The starting design was an antibody Fv that sat against the loops and neighbouring helices of a thioredoxin-like fold domain-containing protein. All structures and binding effects described here were predicted by computation, and none was measured in a laboratory.

Target sequence: MGKLILLKKHNCTGCELVDLYLTNEGIHYHTYDVEAAPELAAKYGVMSVPVLLKLDDEGEEVDRIVGYAPDAISQMIE

Starting design: VH: EVQLVQSGAEVKKPGESLKISCKGSGYDFTLHWIGWVRQMPGKGLEWMGDIFPLTSKIYYSEKFKVQVTISADKSISTAYLQWSSLKASDTAMYYCARYADTDSAYADYWGQGTLVTVSS VL: DIVMTQTPLSLSVTPGQPASISCRSSQSFPENIYYGLPHWYLQKPGQSPQLLIYEISNRFEGVPDRFSGSGSGTDFTLKISRVEAEDVGVYYCMQTYKTPTTFGQGTKVEIK

Modelled complex:
Amino acid sequence: MGKLILLKKHNCTGCELVDLYLTNEGIHYHTYDVEAAPELAAKYGVMSVPVLLKLDDEGEEVDRIVGYAPDAISQMIE
Amino acid sequence: EVQLVQSGAEVKKPGESLKISCKGSGYDFTLHWIGWVRQMPGKGLEWMGDIFPLTSKIYYSEKFKVQVTISADKSISTAYLQWSSLKASDTAMYYCARYADTDSAYADYWGQGTLVTVSS
Amino acid sequence: DIVMTQTPLSLSVTPGQPASISCRSSQSFPENIYYGLPHWYLQKPGQSPQLLIYEISNRFEGVPDRFSGSGSGTDFTLKISRVEAEDVGVYYCMQTYKTPTTFGQGTKVEIK
């Protein structure tokens, strides 16, 4: 079982839009604030926000979406 | 033609309440953070806090979080900055600013400012 | 908090000559990120701030190409290749990498 992780920060418009999209679609996901937990951004080489990571059961990245891209998010979840 | 239009200058006495406004037009107001910035006379710029109007999510500067209330009414595209009890040290110019809708957090358009004077 | 320190605090420039303003941060910005990198604003006399440069080096729409930004790590620079009368005012750098958002103390640019 994989999981979805949204990396976000304060003042990020795209971050709020991804949150809203996933919530409205009823998608289960976790959020991480890159200001509070920069080690996660470093672990996955996250250089921008928002980034939605799809991880496998071992915590390894299998896909990512950079920015607010609802079409790409929809395809990732399918 | 993005515009942020702020309410007019205020002259108040210590202890009075005040609510100033910032009305956005020319864009979807609900999809942009609105920040508030203080500029004391002859001084630089200080971030006070900001709000995302669609969700009413608010961040405050620790310096200001017990002194002011930030709010928005998305039905009229307006953000607010409010004091319950003004002090003379609140005398300043107050700006609202819109954040860009990109991946980065920066203010791209600013209101004209509201001068608040608090004196006895 | 990230402290942004500008130098000089005041600058008098002959019209048509270049100007350079430095902004130094108290913490290093990682080389490989795109979020919250320093921005530059101009506050002309009696006006609100206006955006010039976002994320180190990107000119905002309508900003003349005589304005440019550069830098990395802790050191960032705004350059004006030829100062014009309309460029007078106070220049601020700003970071949005970490909360609280902070500004430099400002650099006043005057024509002499």

Residues are numbered sequentially along each chain, not by an antibody scheme. The target loop carrying His10 and Asn11 lay at the centre of the interface, surrounded by heavy-chain Trp33, Trp47, Asp50, Tyr59, Tyr99 and Ala105. On one side, CDR-H2 met the target's helical residues Thr13, Glu16 and Leu20. On the other, light-chain Tyr35 lay against target Lys9, Val34 and the stretch from Met47 to Val49, while CDR-L3 hydrogen-bonded to target Lys9, His10 and Glu35. Each mutant was built on the best design so far, the incumbent, and compared with it.

Changing heavy-chain Leu54 to Tyr left predicted binding about the same. The leucine, in CDR-H2, had rested against target Leu20, and the aromatic ring took over that hydrophobic contact. Nearby, heavy-chain Leu31 reached target Leu17 and heavy-chain Trp33 reached target Cys12, without evident benefit. The starting design remained the incumbent.

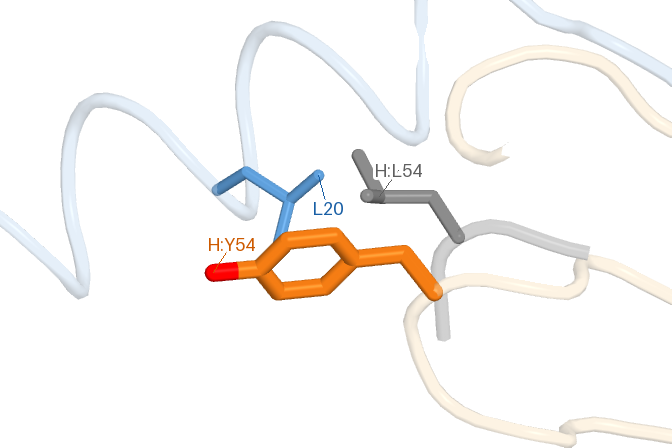
Heavy-chain Leu54 to Tyr beside target Leu20, with the old side chain in gray, the new one in orange and the target in blue. Only one of the repeated predictions is pictured each time, with dashes for its possible hydrogen bonds; only those that persist from model to model count as bonds in the text.

Heavy-chain Phe52 to Lys was predicted to weaken binding greatly and was dropped. This CDR-H2 ring had covered target Thr13 and Glu16. A lysine might seem a natural partner for the glutamate, but the mutant could not be placed on the target with confidence. A flexible, charged side chain was probably a poor replacement for a broad, rigid surface against the helix.

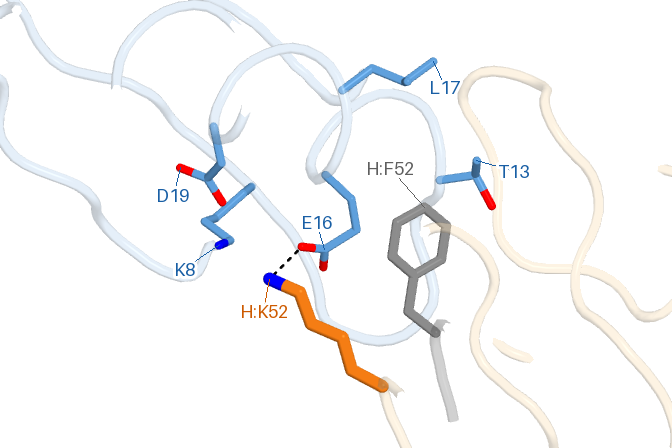
Heavy-chain Phe52 to Lys, shown with target Lys8, Thr13, Glu16, Leu17 and Asp19.

The next mutant combined heavy-chain Lys57 to Glu with light-chain Thr99 to Gln, and predicted binding weakened. Lys57, in CDR-H2, had formed a salt bridge with target Glu16 despite lying near the like charge of target Lys8. Thr99, in CDR-L3, had hydrogen-bonded to target His10 and Glu35. Reversing the charge opposite Glu16 could have turned attraction into repulsion, but the mutant gave no reliable bound structure, and the two effects could not be separated. Neither substitution was kept.

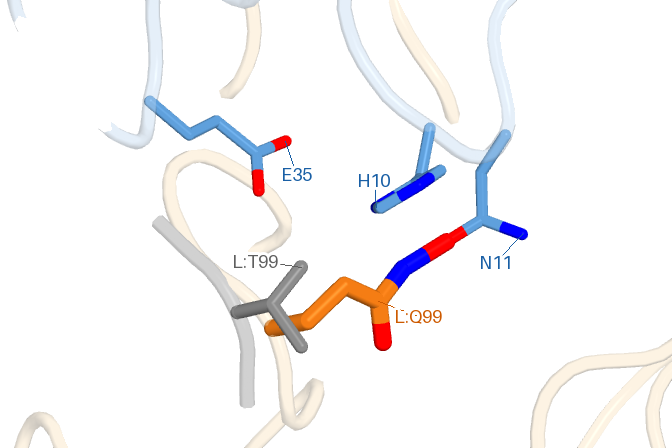
Light-chain Thr99 to Gln, shown with target His10, Asn11 and Glu35.

Light-chain Lys98 to Gln was predicted to strengthen binding, and this mutant became the incumbent. Both side chains only grazed target Glu35 from CDR-L3, so the contacts did not explain the gain. Simple charge matching would have favored lysine near a glutamate, which shows how little can be assumed from proximity alone.

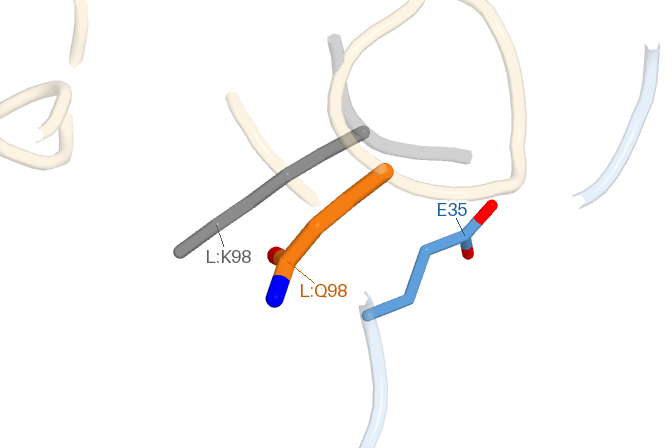
Light-chain Lys98 to Gln near target Glu35.

Together, heavy-chain Leu31 to Gly and heavy-chain Tyr99 to Trp made no appreciable difference to predicted binding. In CDR-H1, the backbone of position 31 lost its hydrogen bond to target Thr13, while in CDR-H3 tryptophan lay against target Asn11 as tyrosine had. The backbone of heavy-chain Ala100 picked up a bond to Thr13, and light-chain Gln98 bonded to the backbone of target Glu35. Gains and losses may have cancelled, and the incumbent stayed.

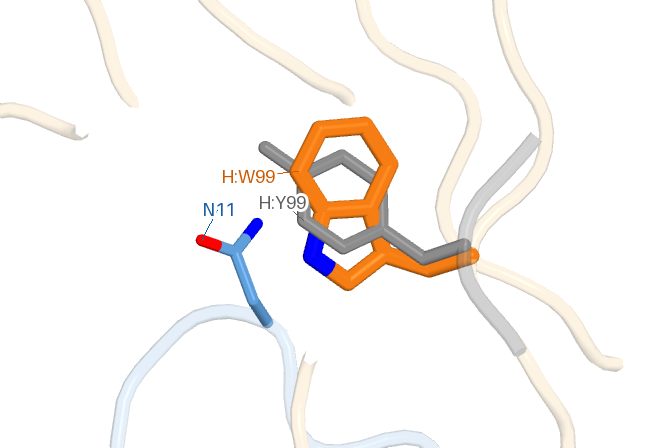
Heavy-chain Tyr99 to Trp beside target Asn11.

With light-chain Thr99 changed to Arg, binding was predicted to weaken. Arginine formed salt bridges with target Asp33 and Glu35, but gave up the threonine's hydrogen bonds to target His10 and Glu35. Heavy-chain Trp33 and Asp50 also lost their packing against His10. The long side chain may have disturbed the fit around that histidine by more than the new ion pairs could repay, since surface salt bridges must compete with water. Threonine was retained.

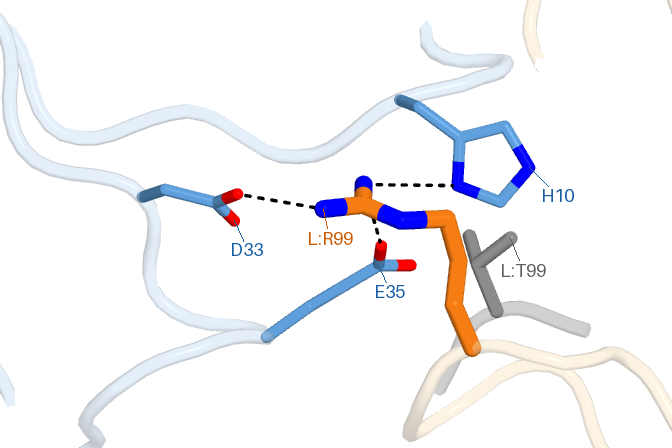
Light-chain Thr99 to Arg, shown with target His10, Asp33 and Glu35.

Pairing heavy-chain Phe52 to Asn with light-chain Tyr97 to Trp weakened predicted binding sharply, and the pair was discarded. No trustworthy bound arrangement emerged. Tyr97, in CDR-L3, had only skimmed target Lys9, Glu35 and Pro38, whereas Phe52 had pressed against target Thr13 and Glu16. Given the earlier lysine result, loss of the phenyl ring was the likelier cause, although the tryptophan could have contributed.

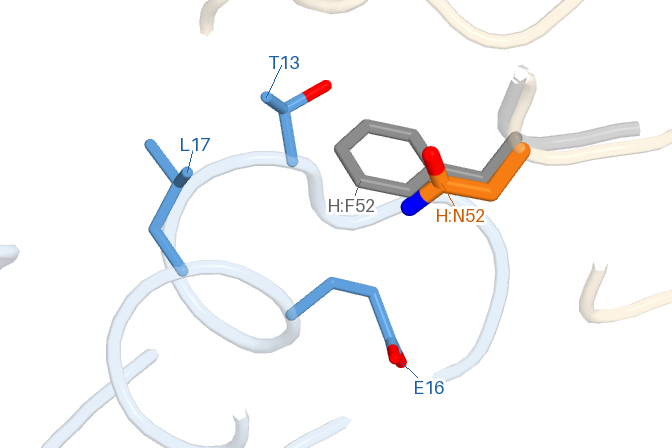
Heavy-chain Phe52 to Asn, shown with target Thr13, Glu16 and Leu17.

Heavy-chain Tyr59 to His was predicted to strengthen binding greatly and was carried forward. The CDR-H2 tyrosine had leaned on target His10, while the smaller histidine hydrogen-bonded to target Asn11. Other heavy-chain contacts shifted too: Trp33 bonded to the backbone of target Asn11, Lys57 packed against target Glu16, and the backbone of Asp103 bonded to target Lys9. In exchange, target His10 lost its packing with heavy-chain Trp33 and Trp47 and its hydrogen bond with heavy-chain Asp50. One reading is that removing bulk let the target loop settle more comfortably into the site.

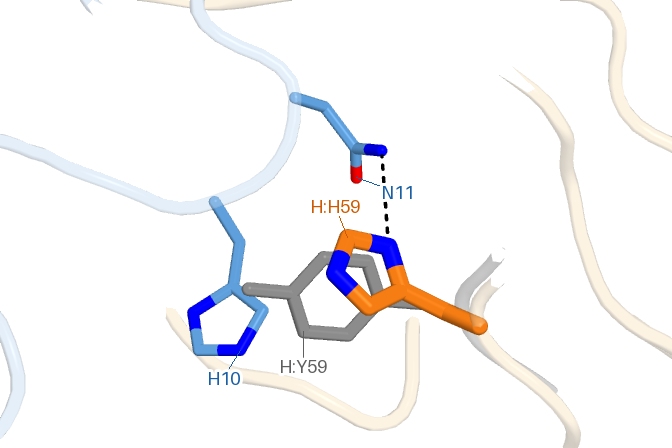
Heavy-chain Tyr59 to His beside target His10 and Asn11.

Changing light-chain Thr96 to Asn strengthened predicted binding and gave a new incumbent. This CDR-L3 position kept its backbone hydrogen bond to target Lys9, and now also bonded to target His10 and Asn11 and packed against the histidine. An amide reaches farther than a threonine hydroxyl and offers separate donor and acceptor groups, which plausibly suited this polar loop. Elsewhere, heavy-chain Leu31 gained contact with target Leu17, and light-chain Gln98 eased away from target Glu35.

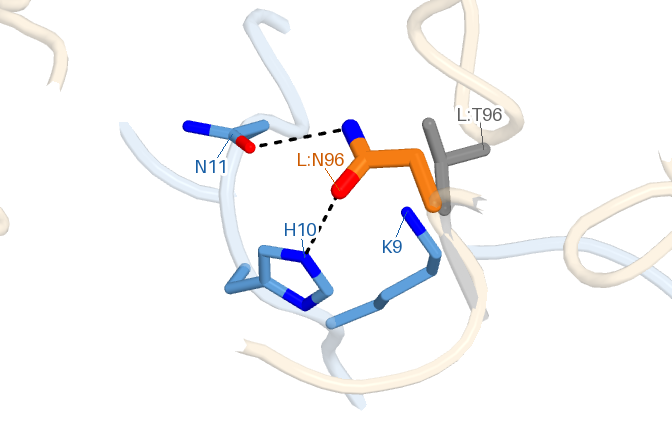
Light-chain Thr96 to Asn, shown with target Lys9, His10 and Asn11.

A mutant carrying heavy-chain Tyr99 to Leu and light-chain Tyr34 to Lys was predicted to bind more strongly, and both substitutions entered the incumbent. Leucine preserved the CDR-H3 contact with target Asn11, so that contact did not require an aromatic ring. In CDR-L1, tyrosine had packed against target Met47 and shared a backbone-to-backbone hydrogen bond with it, whereas lysine scarcely reached it. These contacts offered no clear reason for the improvement, and neither substitution could be credited alone.

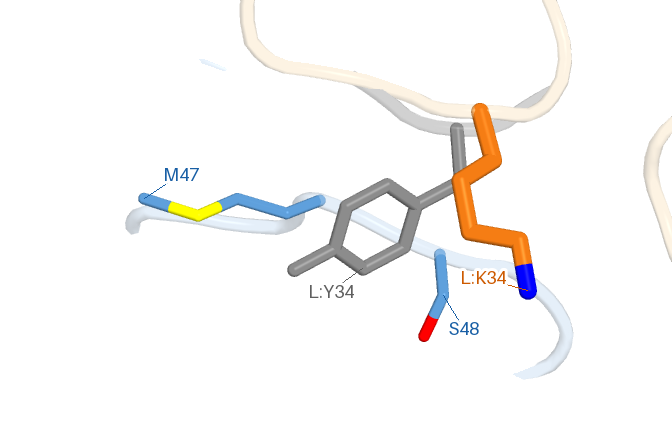
Light-chain Tyr34 to Lys near target Met47 and Ser48.

Heavy-chain Ser104 to Asp, combined with light-chain Gln98 to Lys, was predicted to weaken binding, so the incumbent stood. Aspartate, like serine, made only marginal contact with target Lys9 from CDR-H3, and lysine lay against target Glu35 as glutamine had. However, heavy-chain Asp103 lost its backbone hydrogen bond to Lys9. Either substitution could have been costly: lysine had already fared worse than glutamine at position 98, and a new negative charge beside Asp103 might have shifted the loop.

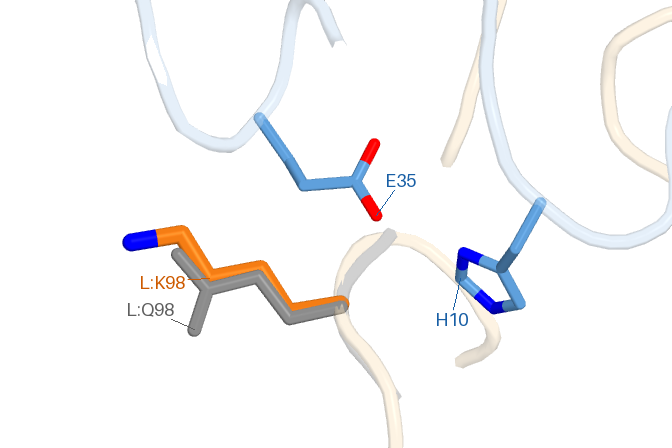
Light-chain Gln98 to Lys, shown with target His10 and Glu35.

Light-chain Thr99 to Ala had essentially no effect on predicted binding and was not adopted. In this incumbent the threonine simply rested against target His10, without its earlier hydrogen bonds. Alanine kept that contact and added a bond from its backbone to target Glu35. Set beside the arginine mutant and the glutamine-containing pair, this suggested that small size mattered more here than the hydroxyl.

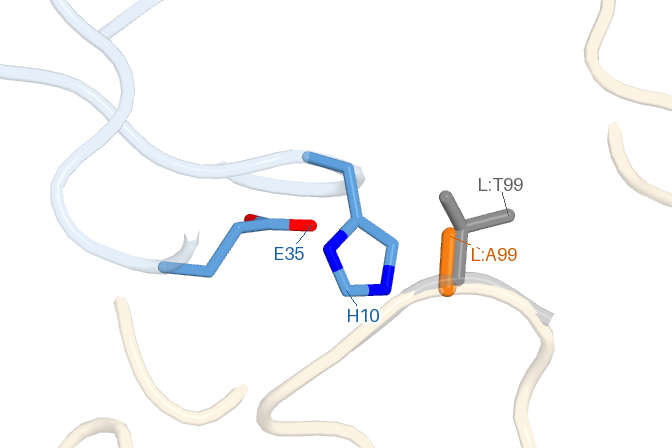
Light-chain Thr99 to Ala beside target His10 and Glu35.

When light-chain Gln98 was changed to Glu, predicted binding held level. Glutamine had packed against target Glu35, while glutamate only brushed that residue and target His10. Like charges may have loosened the contact, but at no apparent cost. Glutamine stayed, and the results at this position suggested that avoiding lysine counted for more than any particular contact with Glu35.

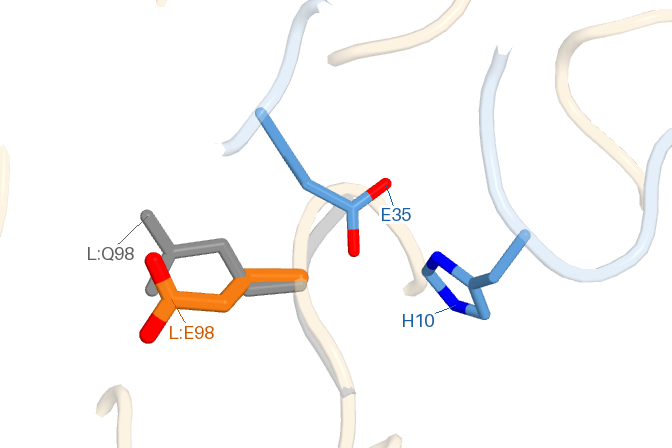
Light-chain Gln98 to Glu near target His10 and Glu35.

Heavy-chain Ser104 to Leu brought a large predicted weakening of binding and was rejected. Serine had hardly touched target Lys9, and leucine found no stable contact with the target. Next door, heavy-chain Asp103 lost both its backbone hydrogen bond to target Lys9 and its packing against target Ser48. The same bond had disappeared in the mutant with aspartate at position 104, so the small serine probably allowed CDR-H3 to take the shape that presented Asp103. A residue can matter through its neighbours while contributing little contact of its own.

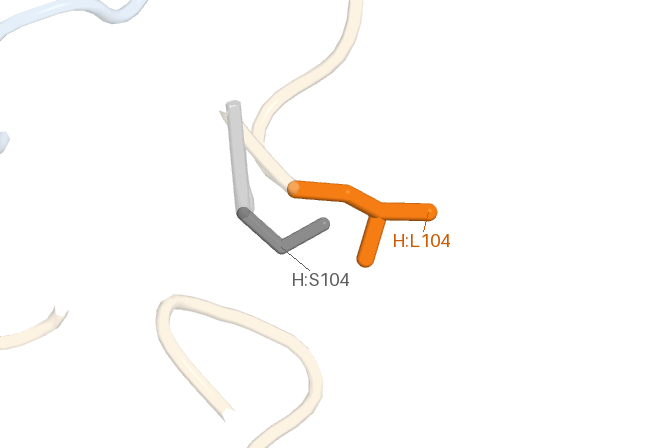
Heavy-chain Ser104 to Leu, with no target residue close enough to be drawn.

For heavy-chain His59 to Leu, the prediction was little change in binding, and histidine was retained. By this stage the histidine packed against target His10 and no longer bonded to target Asn11, and leucine made the same contact. Because a leucine side chain cannot form hydrogen bonds, the earlier gain at this position more likely came from removing the bulky tyrosine than from histidine's polar chemistry.

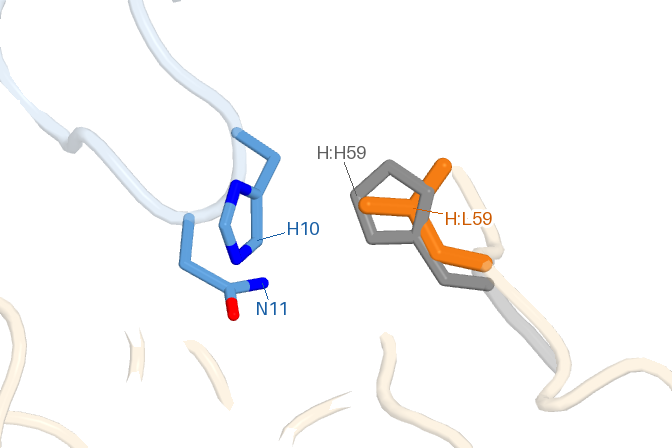
Heavy-chain His59 to Leu, shown with target His10 and Asn11.

Heavy-chain Leu31 to Tyr was predicted neither to strengthen nor to weaken binding noticeably, so leucine stayed. Both residues lay against target Leu17 and hydrogen-bonded to target Thr13 through the backbone, leaving the larger ring with nothing new to add. Along with the neutral pair that had placed glycine here, this pointed to a tolerant position in CDR-H1.

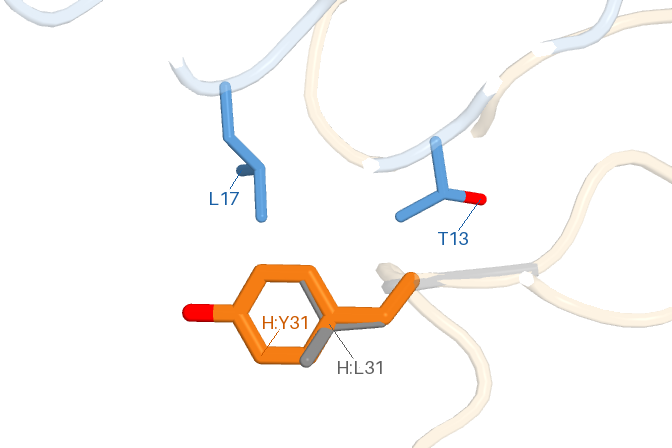
Heavy-chain Leu31 to Tyr beside target Thr13 and Leu17.

Changing heavy-chain Asp50 to Thr gave predicted binding on a par with the incumbent, which was kept. Threonine preserved this CDR-H2 position's hydrogen bond to target Asn11 and also packed against it. Heavy-chain Trp33 and Thr55 gained contacts with target Cys12 and Leu20, respectively, while light-chain Asn96 lost its packing against target His10. The negative charge appeared dispensable when a neutral polar group could make the bond.

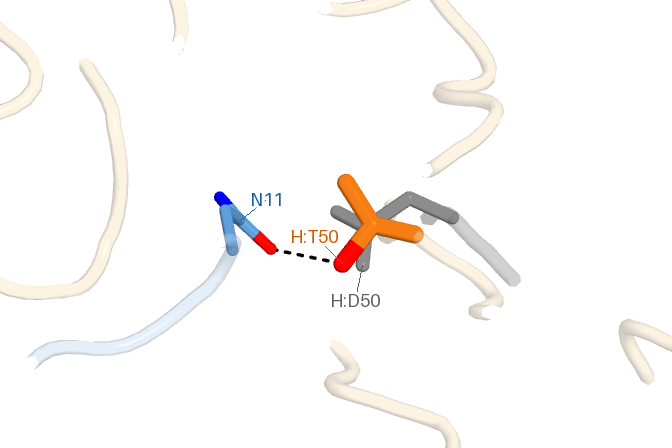
Heavy-chain Asp50 to Thr beside target Asn11.

The best design overall carried heavy-chain Tyr59 to His and Tyr99 to Leu, together with light-chain Tyr34 to Lys, Thr96 to Asn and Lys98 to Gln. It was predicted to bind far more strongly than the starting design, and its interface was modelled with confidence.

Final design: VH: EVQLVQSGAEVKKPGESLKISCKGSGYDFTLHWIGWVRQMPGKGLEWMGDIFPLTSKIHYSEKFKVQVTISADKSISTAYLQWSSLKASDTAMYYCARLADTDSAYADYWGQGTLVTVSS VL: DIVMTQTPLSLSVTPGQPASISCRSSQSFPENIKYGLPHWYLQKPGQSPQLLIYEISNRFEGVPDRFSGSGSGTDFTLKISRVEAEDVGVYYCMQNYQTPTTFGQGTKVEIK

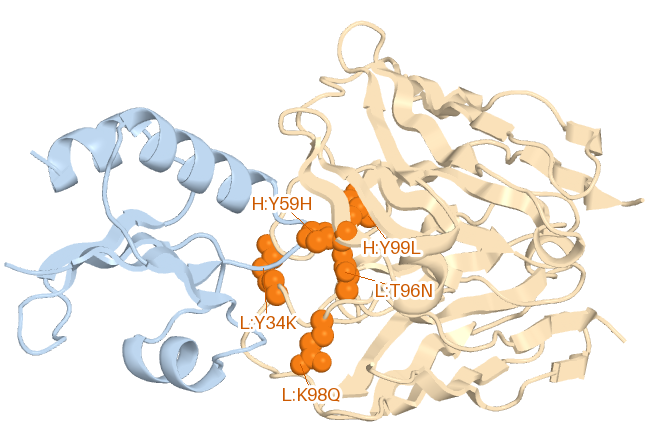
The whole final complex, with the target in pale blue, the binder in pale orange and the side chains that differ from the start as orange spheres.

Against this target, the predictions favored a close but uncrowded fit around the loop from Lys9 to Asn11. That meant asparagine at light-chain 96 to hydrogen-bond with the loop, a medium-sized histidine or leucine at heavy-chain 59, a short polar aspartate or threonine at heavy-chain 50, and a small threonine or alanine at light-chain 99. Leucine sufficed at heavy-chain 99. At the target helix, they favored phenylalanine at heavy-chain 52, with heavy-chain Lys57 retained opposite target Glu16. They also favored serine at heavy-chain 104, apparently to position its neighbour Asp103, and glutamine or glutamate at light-chain 98. Heavy-chain Trp33 and light-chain Tyr35 supplied aromatic packing but were never varied, while heavy-chain 31 and 54 accepted tyrosine without gain.

The predictions argued against replacing the heavy-chain Phe52 ring with a polar or charged side chain, and against tyrosine at heavy-chain 59, extra bulk at heavy-chain 104 or a long side chain at light-chain 99. They also disfavored positive charges at light-chain 98 and 99, however inviting the target's nearby Asp33 and Glu35 looked.